# Substitutions in a minibinder for a putative pre-16S rRNA nuclease

The target is a putative pre-16S rRNA nuclease from unclassified Spirochaetota.

Target sequence: MSACYTNREVYTMPDDVIYHGRYVGIDVGDSRVGVSISDENKTIAFPLAVIERENNSYGFNQIKKLLNEKTIDAFVVGLPVRSDGTLGKQGEKVKKYFNSLKEYFNVEVISWDERYTTVIAKKSLLETRSKLEKRKKAVDDIAAQIILQSYLDHINKK

Starting binder sequence: QKSAYEEFKDIMGDNISEESREAYKKIFELLDENDPSNDEKIKEYLKKIPDREILSFVLFVKYKYGPERAIRIAELFASVQ

In silico complex, binder last:
Amino acid sequence: MSACYTNREVYTMPDDVIYHGRYVGIDVGDSRVGVSISDENKTIAFPLAVIERENNSYGFNQIKKLLNEKTIDAFVVGLPVRSDGTLGKQGEKVKKYFNSLKEYFNVEVISWDERYTTVIAKKSLLETRSKLEKRKKAVDDIAAQIILQSYLDHINKK
Amino acid sequence: QKSAYEEFKDIMGDNISEESREAYKKIFELLDENDPSNDEKIKEYLKKIPDREILSFVLFVKYKYGPERAIRIAELFASVQ
Repeated sequence: MSACYTNREVYTMPDDVIYHGRYVGIDVGDSRVGVSISDENKTIAFPLAVIERENNSYGFNQIKKLLNEKTIDAFVVGLPVRSDGTLGKQGEKVKKYFNSLKEYFNVEVISWDERYTTVIAKKSLLETRSKLEKRKKAVDDIAAQIILQSYLDHINKK
Repeated sequence: QKSAYEEFKDIMGDNISEESREAYKKIFELLDENDPSNDEKIKEYLKKIPDREILSFVLFVKYKYGPERAIRIAELFASVQ
């Protein structure tokens, strides 16, 4: 009866199927976390916010506020896998964030290696990101958007 | 049957800025014409789209019109100063 801590605590109908929740993409940086979100049909990712990391509790509370009225099915966390398949130092930091996120939200958390995207989709994403970086804009939520879209494309096989 | 612009509006929800709405509508009209001579017009409308919305728009173009059209939009965006 007591719901897990999720936006689902807004009492979607009990035992009724929740057909359309969103995925949330996460790009874990040293000082900032990029956050993206999908539509309810999990078709398109869009940028949501850049969160200062100060400590995980502060950042998670900010993410919670951003997601307050939305149903979330899972987080998708980008995992920087080295070319030899190992996590390395940065990957281990991301894994710690992953575990803390799962504990805080009590929602499924998926690790995802964004290297798996089509050449055509990757080209369009890289060109758009490159232009924004040249304008010296904060791009951490765009990075999270790319991570999430790569996962959406994979599960939708589109 | 919804137009591409209407479907885009539904997906983006509150994430479309008010000042960009007309630009999106015009771009979708030009995309539906599927005429390469429209690239310069599309490029001019892309200047009116906030940077943070562009990638989502490109992804929607990929979804609706296919990856080749999306790459072209991304290239036009990259050429905007």

All structures and binding outcomes described here are computer predictions rather than measurements.

## R to K at position 52, P to Q at position 67

Predicted binding is about the same as for the starting design, which remains the template, the design each variant is built on and compared with. In binder helix 4, R52 touches target P47 and forms a salt bridge with target D141. Lysine loses the bridge and only grazes P47, while Q67 in helix 5 gives up proline's contact with target I120. Neither interaction seems essential here.

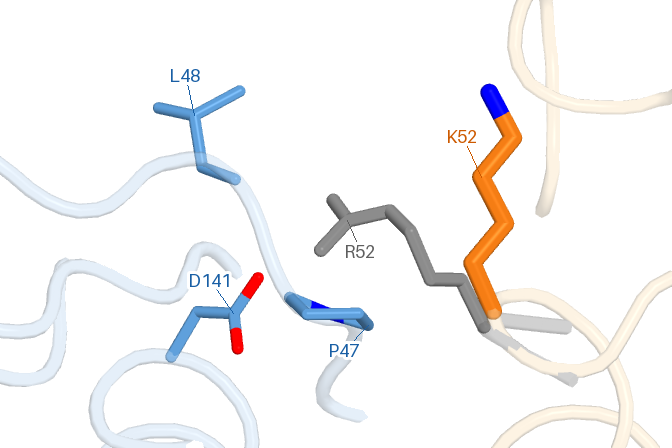
R to K at position 52, with the old side chain in gray, the new one in orange, and target P47, L48 and D141 in blue. Each close-up shows one of several predicted models, with close polar atoms joined by dashes; the text counts only contacts that most of the models share.

## N to Q at position 15, I to E at position 71

Computed binding holds roughly steady, and the template is kept. Binder position 15, in a loop, only brushes the target with either amide. In helix 5, I71 rests against target I120 and K123, whereas glutamate just skims target S124, so a hydrophobic side chain appears optional there.

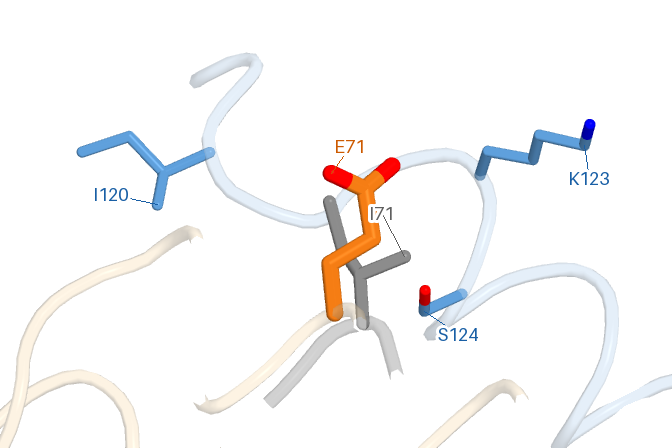
I to E at position 71, beside target I120, K123 and S124.

## L to F at position 55, F to Y at position 77

Predicted affinity decreases sharply, and the variant cannot be placed reliably on the target. In the template, binder L55 nestles among target L125, T128, Q145 and I146, and binder F77 meets target T128 and K131. Both substitutions add bulk, so crowding is plausible, though either could be responsible.

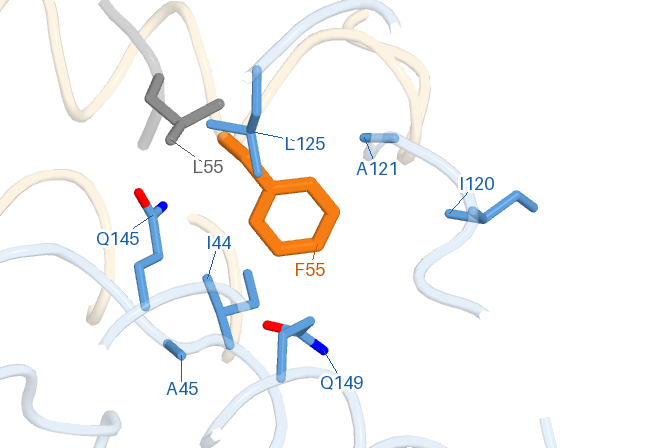
L to F at position 55, with target residues including L125, Q145 and Q149.

## I to S at position 11, A to I at position 74

This pair is expected to hurt badly. In binder helix 1, I11 lies against target D39 and I44, and the small, polar serine keeps little contact. In helix 5, isoleucine reaches target K123 and E127 as well as alanine's partner, S124. The cost may come from lost hydrophobic contact at 11, excess bulk at 74, or both.

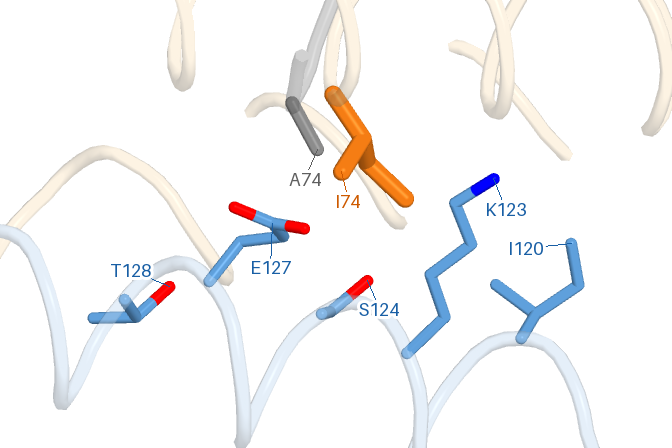
A to I at position 74, near target K123, S124 and E127.

## D to E at position 51, R to M at position 52

Computed binding goes down steeply, leaving no trustworthy model of the complex. The template's D51 forms salt bridges with target R135 and K137, and its R52 pairs with target D141. Methionine removes a charge and glutamate pushes another farther out, which may spoil the match to this charged patch.

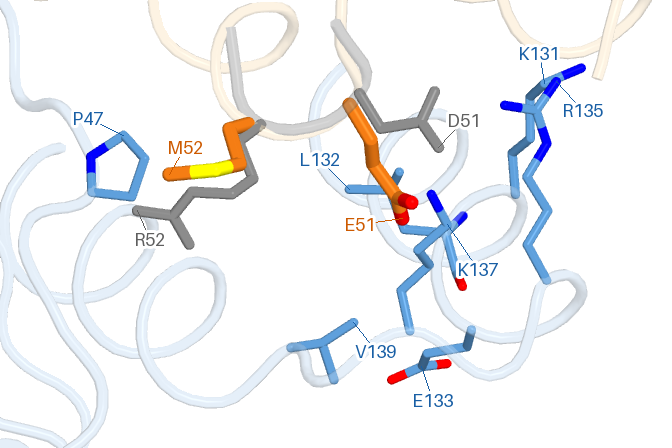
D to E at position 51 and R to M at position 52, overlaid on the template's pose near target P47, R135 and K137.

## I to Y at position 11, A to R at position 74

Predicted binding is much weaker, and the binder's placement becomes uncertain. Tyrosine brings a ring to the spot facing target D39 and I44, while arginine puts a long, charged chain where a methyl group meets target S124. Both variants that enlarge binder A74 fare poorly, hinting at limited room, but both also change position 11.

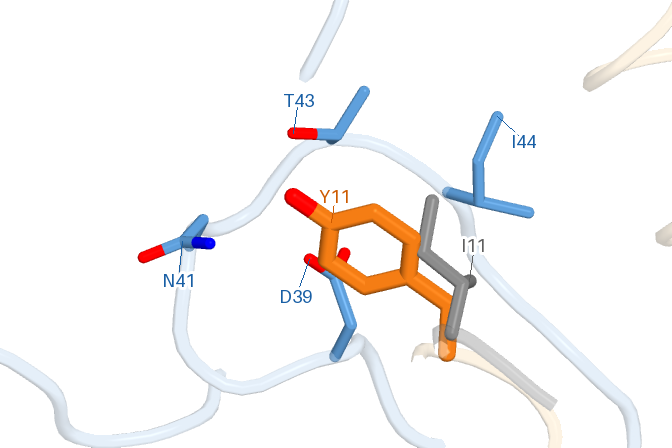
I to Y at position 11, overlaid on the template's pose beside target D39, T43 and I44.

## D to S at position 51, E to Q at position 68

Predicted affinity again decreases greatly, with no dependable arrangement to inspect. Each substitution removes a negative charge from the binder. E68, in helix 5, has no lasting contact with the target, so the likelier cause is the loss of D51's pairing with target R135 and K137.

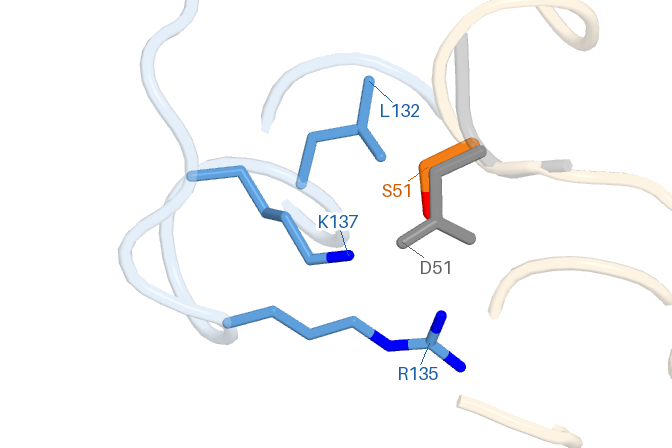
D to S at position 51, overlaid on the template's pose near target L132, R135 and K137.

## D to N at position 51, V to L at position 80

These substitutions are expected to hurt severely, and no reliable complex emerges. Asparagine has roughly aspartate's shape but cannot form salt bridges. Binder V80, in the terminal loop, hydrogen-bonds to target K131 through its backbone, which leucine could also do. Suspicion therefore falls on the missing charge at 51.

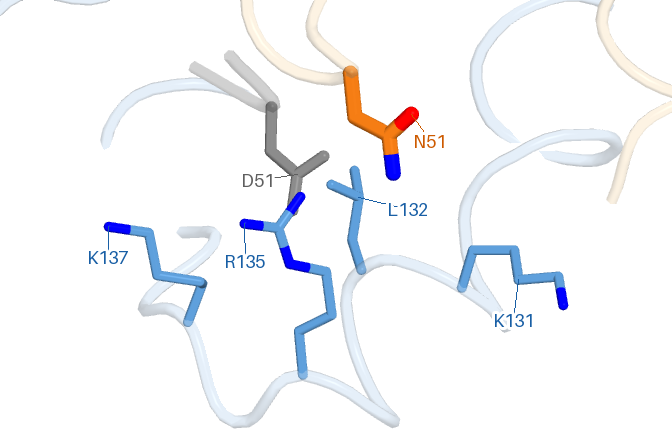
D to N at position 51, with target K131, L132, R135 and K137.

## I to K at position 11, A to D at position 78

Predicted binding is stronger, and this variant becomes the template. Binder K11 trades isoleucine's contact with target I44 for a salt bridge with target D39 and contact with F46. In helix 5, where alanine hardly reaches the target, D78 forms a salt bridge with target K131. Binder F60 and Y63 also settle against target I44. Both new charges find partners, so either substitution could explain the gain.

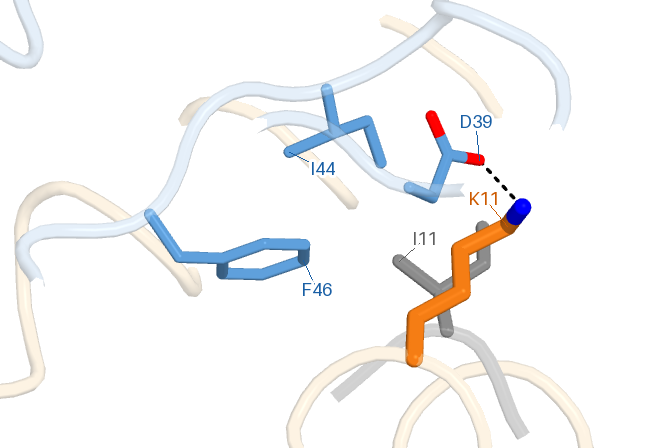
I to K at position 11, beside target D39, I44 and F46.

## L to F at position 59, I to E at position 71

Computed binding goes up, and both substitutions are carried forward. In binder helix 4, L59 touches target L125 and Q149, while the broader ring spans target I44, A121, Q145 and Q149. Binder E71 leans on target I120, which isoleucine only brushes in the outgoing template. Since E71 made little difference in an earlier pair, better filling by the ring is the likelier explanation.

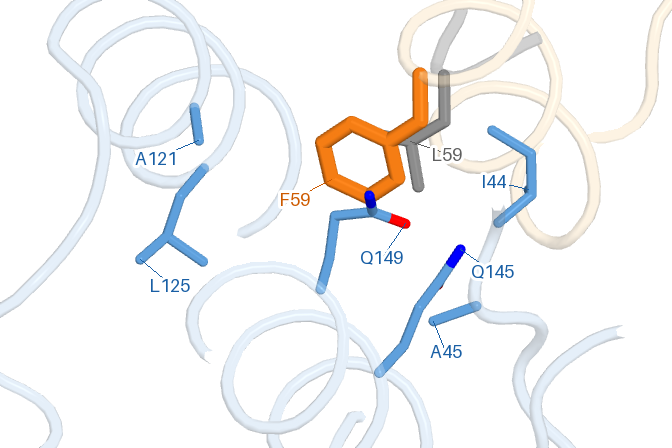
L to F at position 59, among target I44, A121, Q145 and Q149.

## F to I at position 59, E to N at position 71

Against the new template, predicted affinity decreases. Binder I59 still reaches target I44 and Q149 but loses A121 and Q145, and binder N71 only grazes target I120. This fits the idea that the site suits a broad aromatic ring better than a smaller, branched chain.

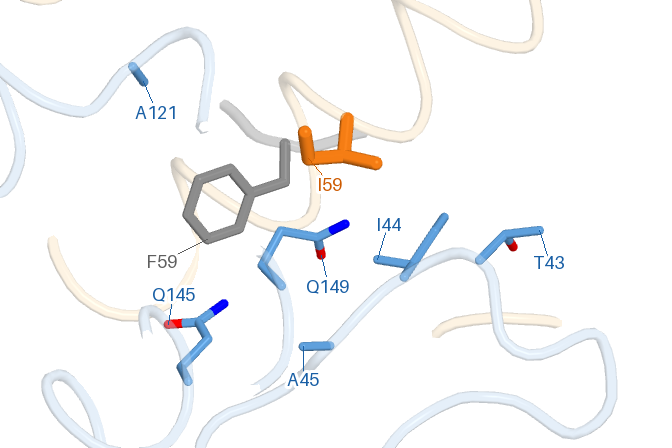
F to I at position 59, with target I44, A121, Q145 and Q149.

## K to R at position 11, Y to L at position 63

This variant's predicted binding is weaker. Arginine preserves the salt bridge with target D39 and adds a hydrogen bond to target T43. In helix 4, leucine contacts target I44 in place of tyrosine's partner, T43, and binder F59 loses touch with target A121. Disturbed packing along that helix may outweigh the new bond.

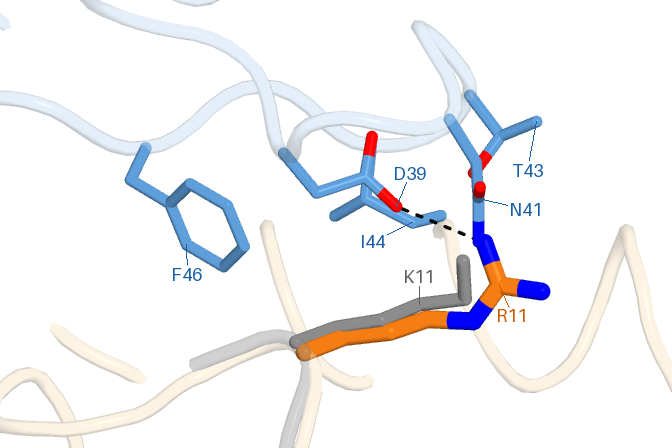
K to R at position 11, near target D39, T43 and I44.

## K to F at position 11, D to S at position 51

Computed binding goes down. Binder F11 spreads over target D39, I44 and F46 but cannot pair with a charge. Binder S51 loses the salt bridge to target R135 and only skims T128. Every replacement of D51 so far accompanies a decline, though none is tested alone.

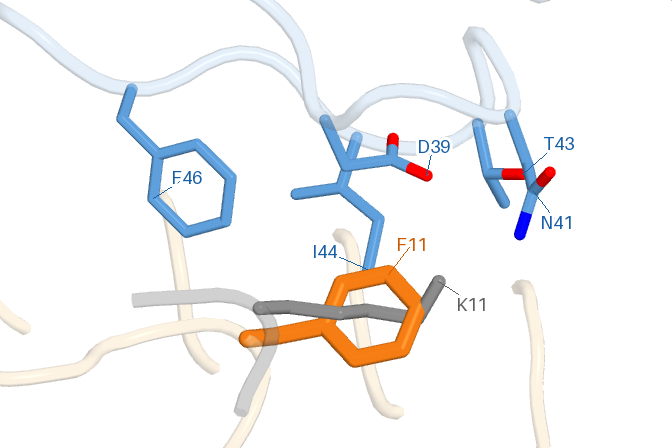
K to F at position 11, beside target D39, I44 and F46.

## Y to H at position 63, E to Q at position 71

Predicted affinity is essentially unchanged, so the template stays. Histidine, another polar ring, maintains tyrosine's contact with target T43. Glutamine sits more loosely against target I120 than glutamate does, again suggesting that binder position 71 is permissive.

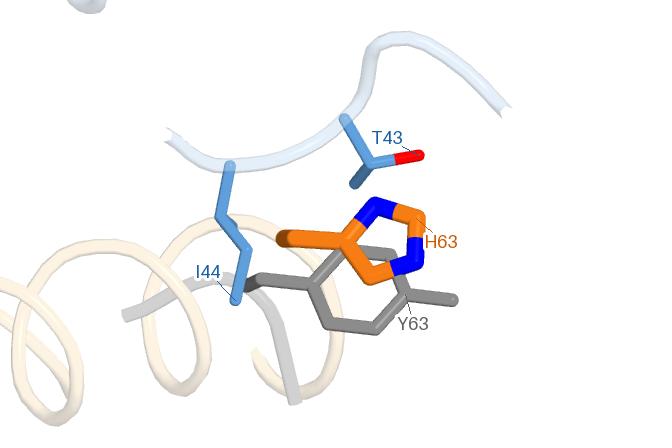
Y to H at position 63, next to target T43 and I44.

## K to I at position 11, E to K at position 71

The pair is expected to make little difference and is not adopted. Binder I11 gives up the salt bridge with target D39 but regains target I44, perhaps a fair exchange of charge pairing for hydrophobic contact. Binder position 71 touches target I120 even with its charge reversed.

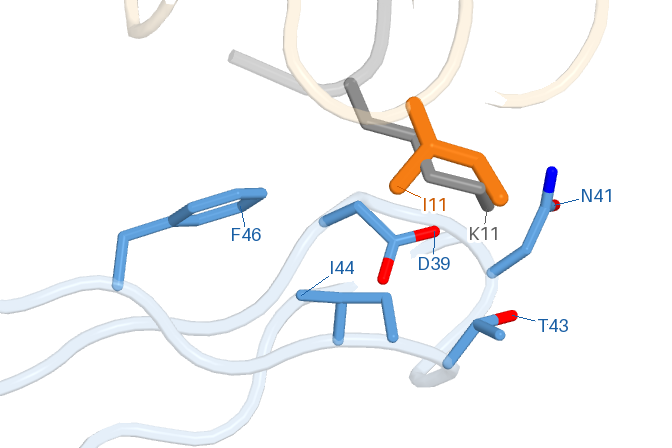
K to I at position 11, with target D39, I44 and F46.

## L to F at position 55, F to I at position 60

With these helix 4 substitutions, predicted binding is weaker. Binder L55 touches target S124 and I146, whereas phenylalanine reaches L125, T128, I142 and I146. Position 60 meets target I44 either way. Meanwhile, binder F59 and E71 lose target A121 and I120, respectively. A ring at 55 may nudge the binder out of place, consistent with its earlier poor showing.

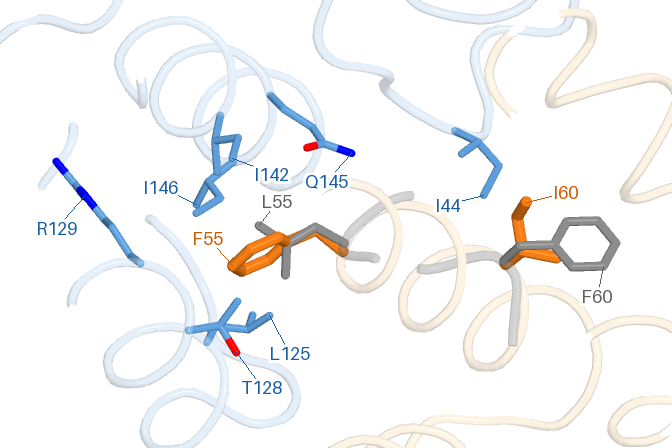
L to F at position 55 and F to I at position 60, with target I44, L125, T128, I142 and I146.

## Y to F at position 63, A to K at position 70

Predicted affinity decreases. Binder F63 still touches target T43, and K70 in helix 5, like alanine, scarcely reaches target I120, so the local contacts do not explain the result. Elsewhere, binder F59, E71 and D78 lose contact with target A121, I120 and E127, respectively.

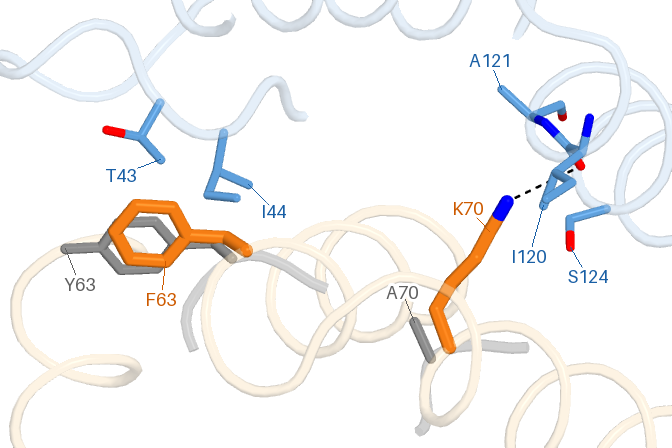
Y to F at position 63 and A to K at position 70, near target T43, I44 and I120.

## M to I at position 12, E to K at position 75

Computed binding stays about level, and the template is retained. In binder helix 1, either hydrophobic residue at 12 rests on target F46. In helix 5, position 75 only brushes target K123 whatever its charge, which may be why the reversal is tolerated.

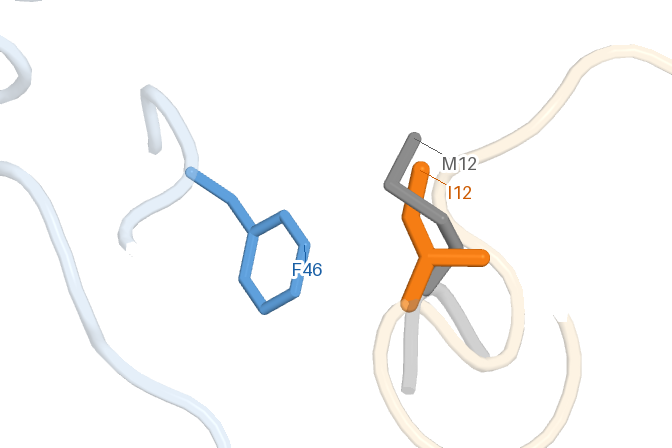
M to I at position 12, beside target F46.

## K to I at position 11, V to I at position 58

Predicted binding is stronger, and this variant becomes the template. Binder I11 drops the salt bridge and lies against target D39, T43 and I44. In helix 4, V58 only grazes target S124, while the slightly longer isoleucine makes hydrophobic contact with target I120. Binder R52 also gains a hydrogen bond to the backbone of target L48. Restoring I11 was neutral in an earlier pair, which points toward I58 without isolating it.

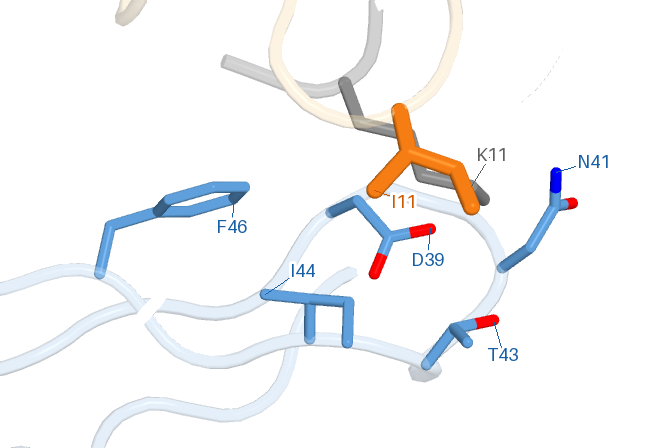
K to I at position 11, among target D39, T43, I44 and F46.

## The resulting design

This last template is the best design overall, with a confidently modelled interface and far stronger predicted binding than the start. It carries V to I at position 58, L to F at position 59, I to E at position 71 and A to D at position 78. Position 11 is back to isoleucine.

Final binder sequence: QKSAYEEFKDIMGDNISEESREAYKKIFELLDENDPSNDEKIKEYLKKIPDREILSFIFFVKYKYGPERAERIAELFDSVQ

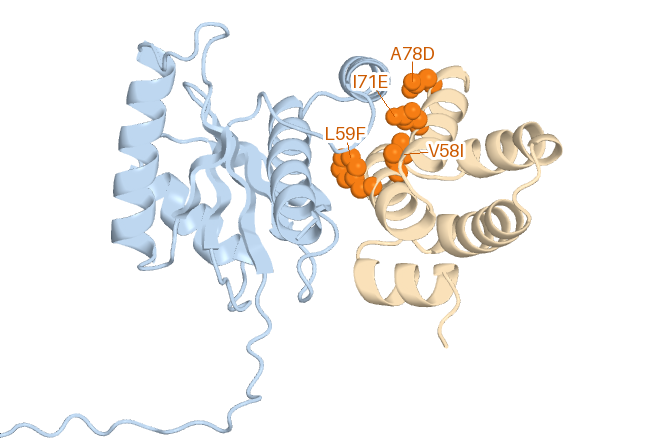
The whole final complex, with the target in pale blue, the binder in pale orange and the side chains that differ from the start as orange spheres.

## What this target wants from a binder

Because every variant changes two residues, preferences at single positions are inferences. Binder helix 4 carries much of the interface. There the predictions favor aspartate at 51, opposite target R135, followed by hydrophobic residues of particular sizes: leucine at 55 against target L132, isoleucine at 58 against target I120, and phenylalanine at 59 against target V119, Q145 and Q149. A polar ring, tyrosine or histidine, suits position 63 beside target T43.

Polar links surround these contacts. Binder R52 pairs with target D141, though lysine is tolerated. Binder S56 hydrogen-bonds to target A45 and Q145, and binder K62 pairs with target D153, but neither position is varied.

On the flanks, the predictions favor isoleucine or lysine at binder position 11, near target D39, and a hydrophobic residue at 12 against target F46. In helix 5, binder F77 and D78 engage the area around target T128 and K131, with D78 ending up in hydrogen bonds rather than its initial salt bridge. Positions 71 and 75 accept either charge.

The predictions argue most consistently against replacing binder D51, putting phenylalanine at 55 or enlarging A74. More tentatively, they disfavor shrinking F59 or making position 63 purely hydrophobic.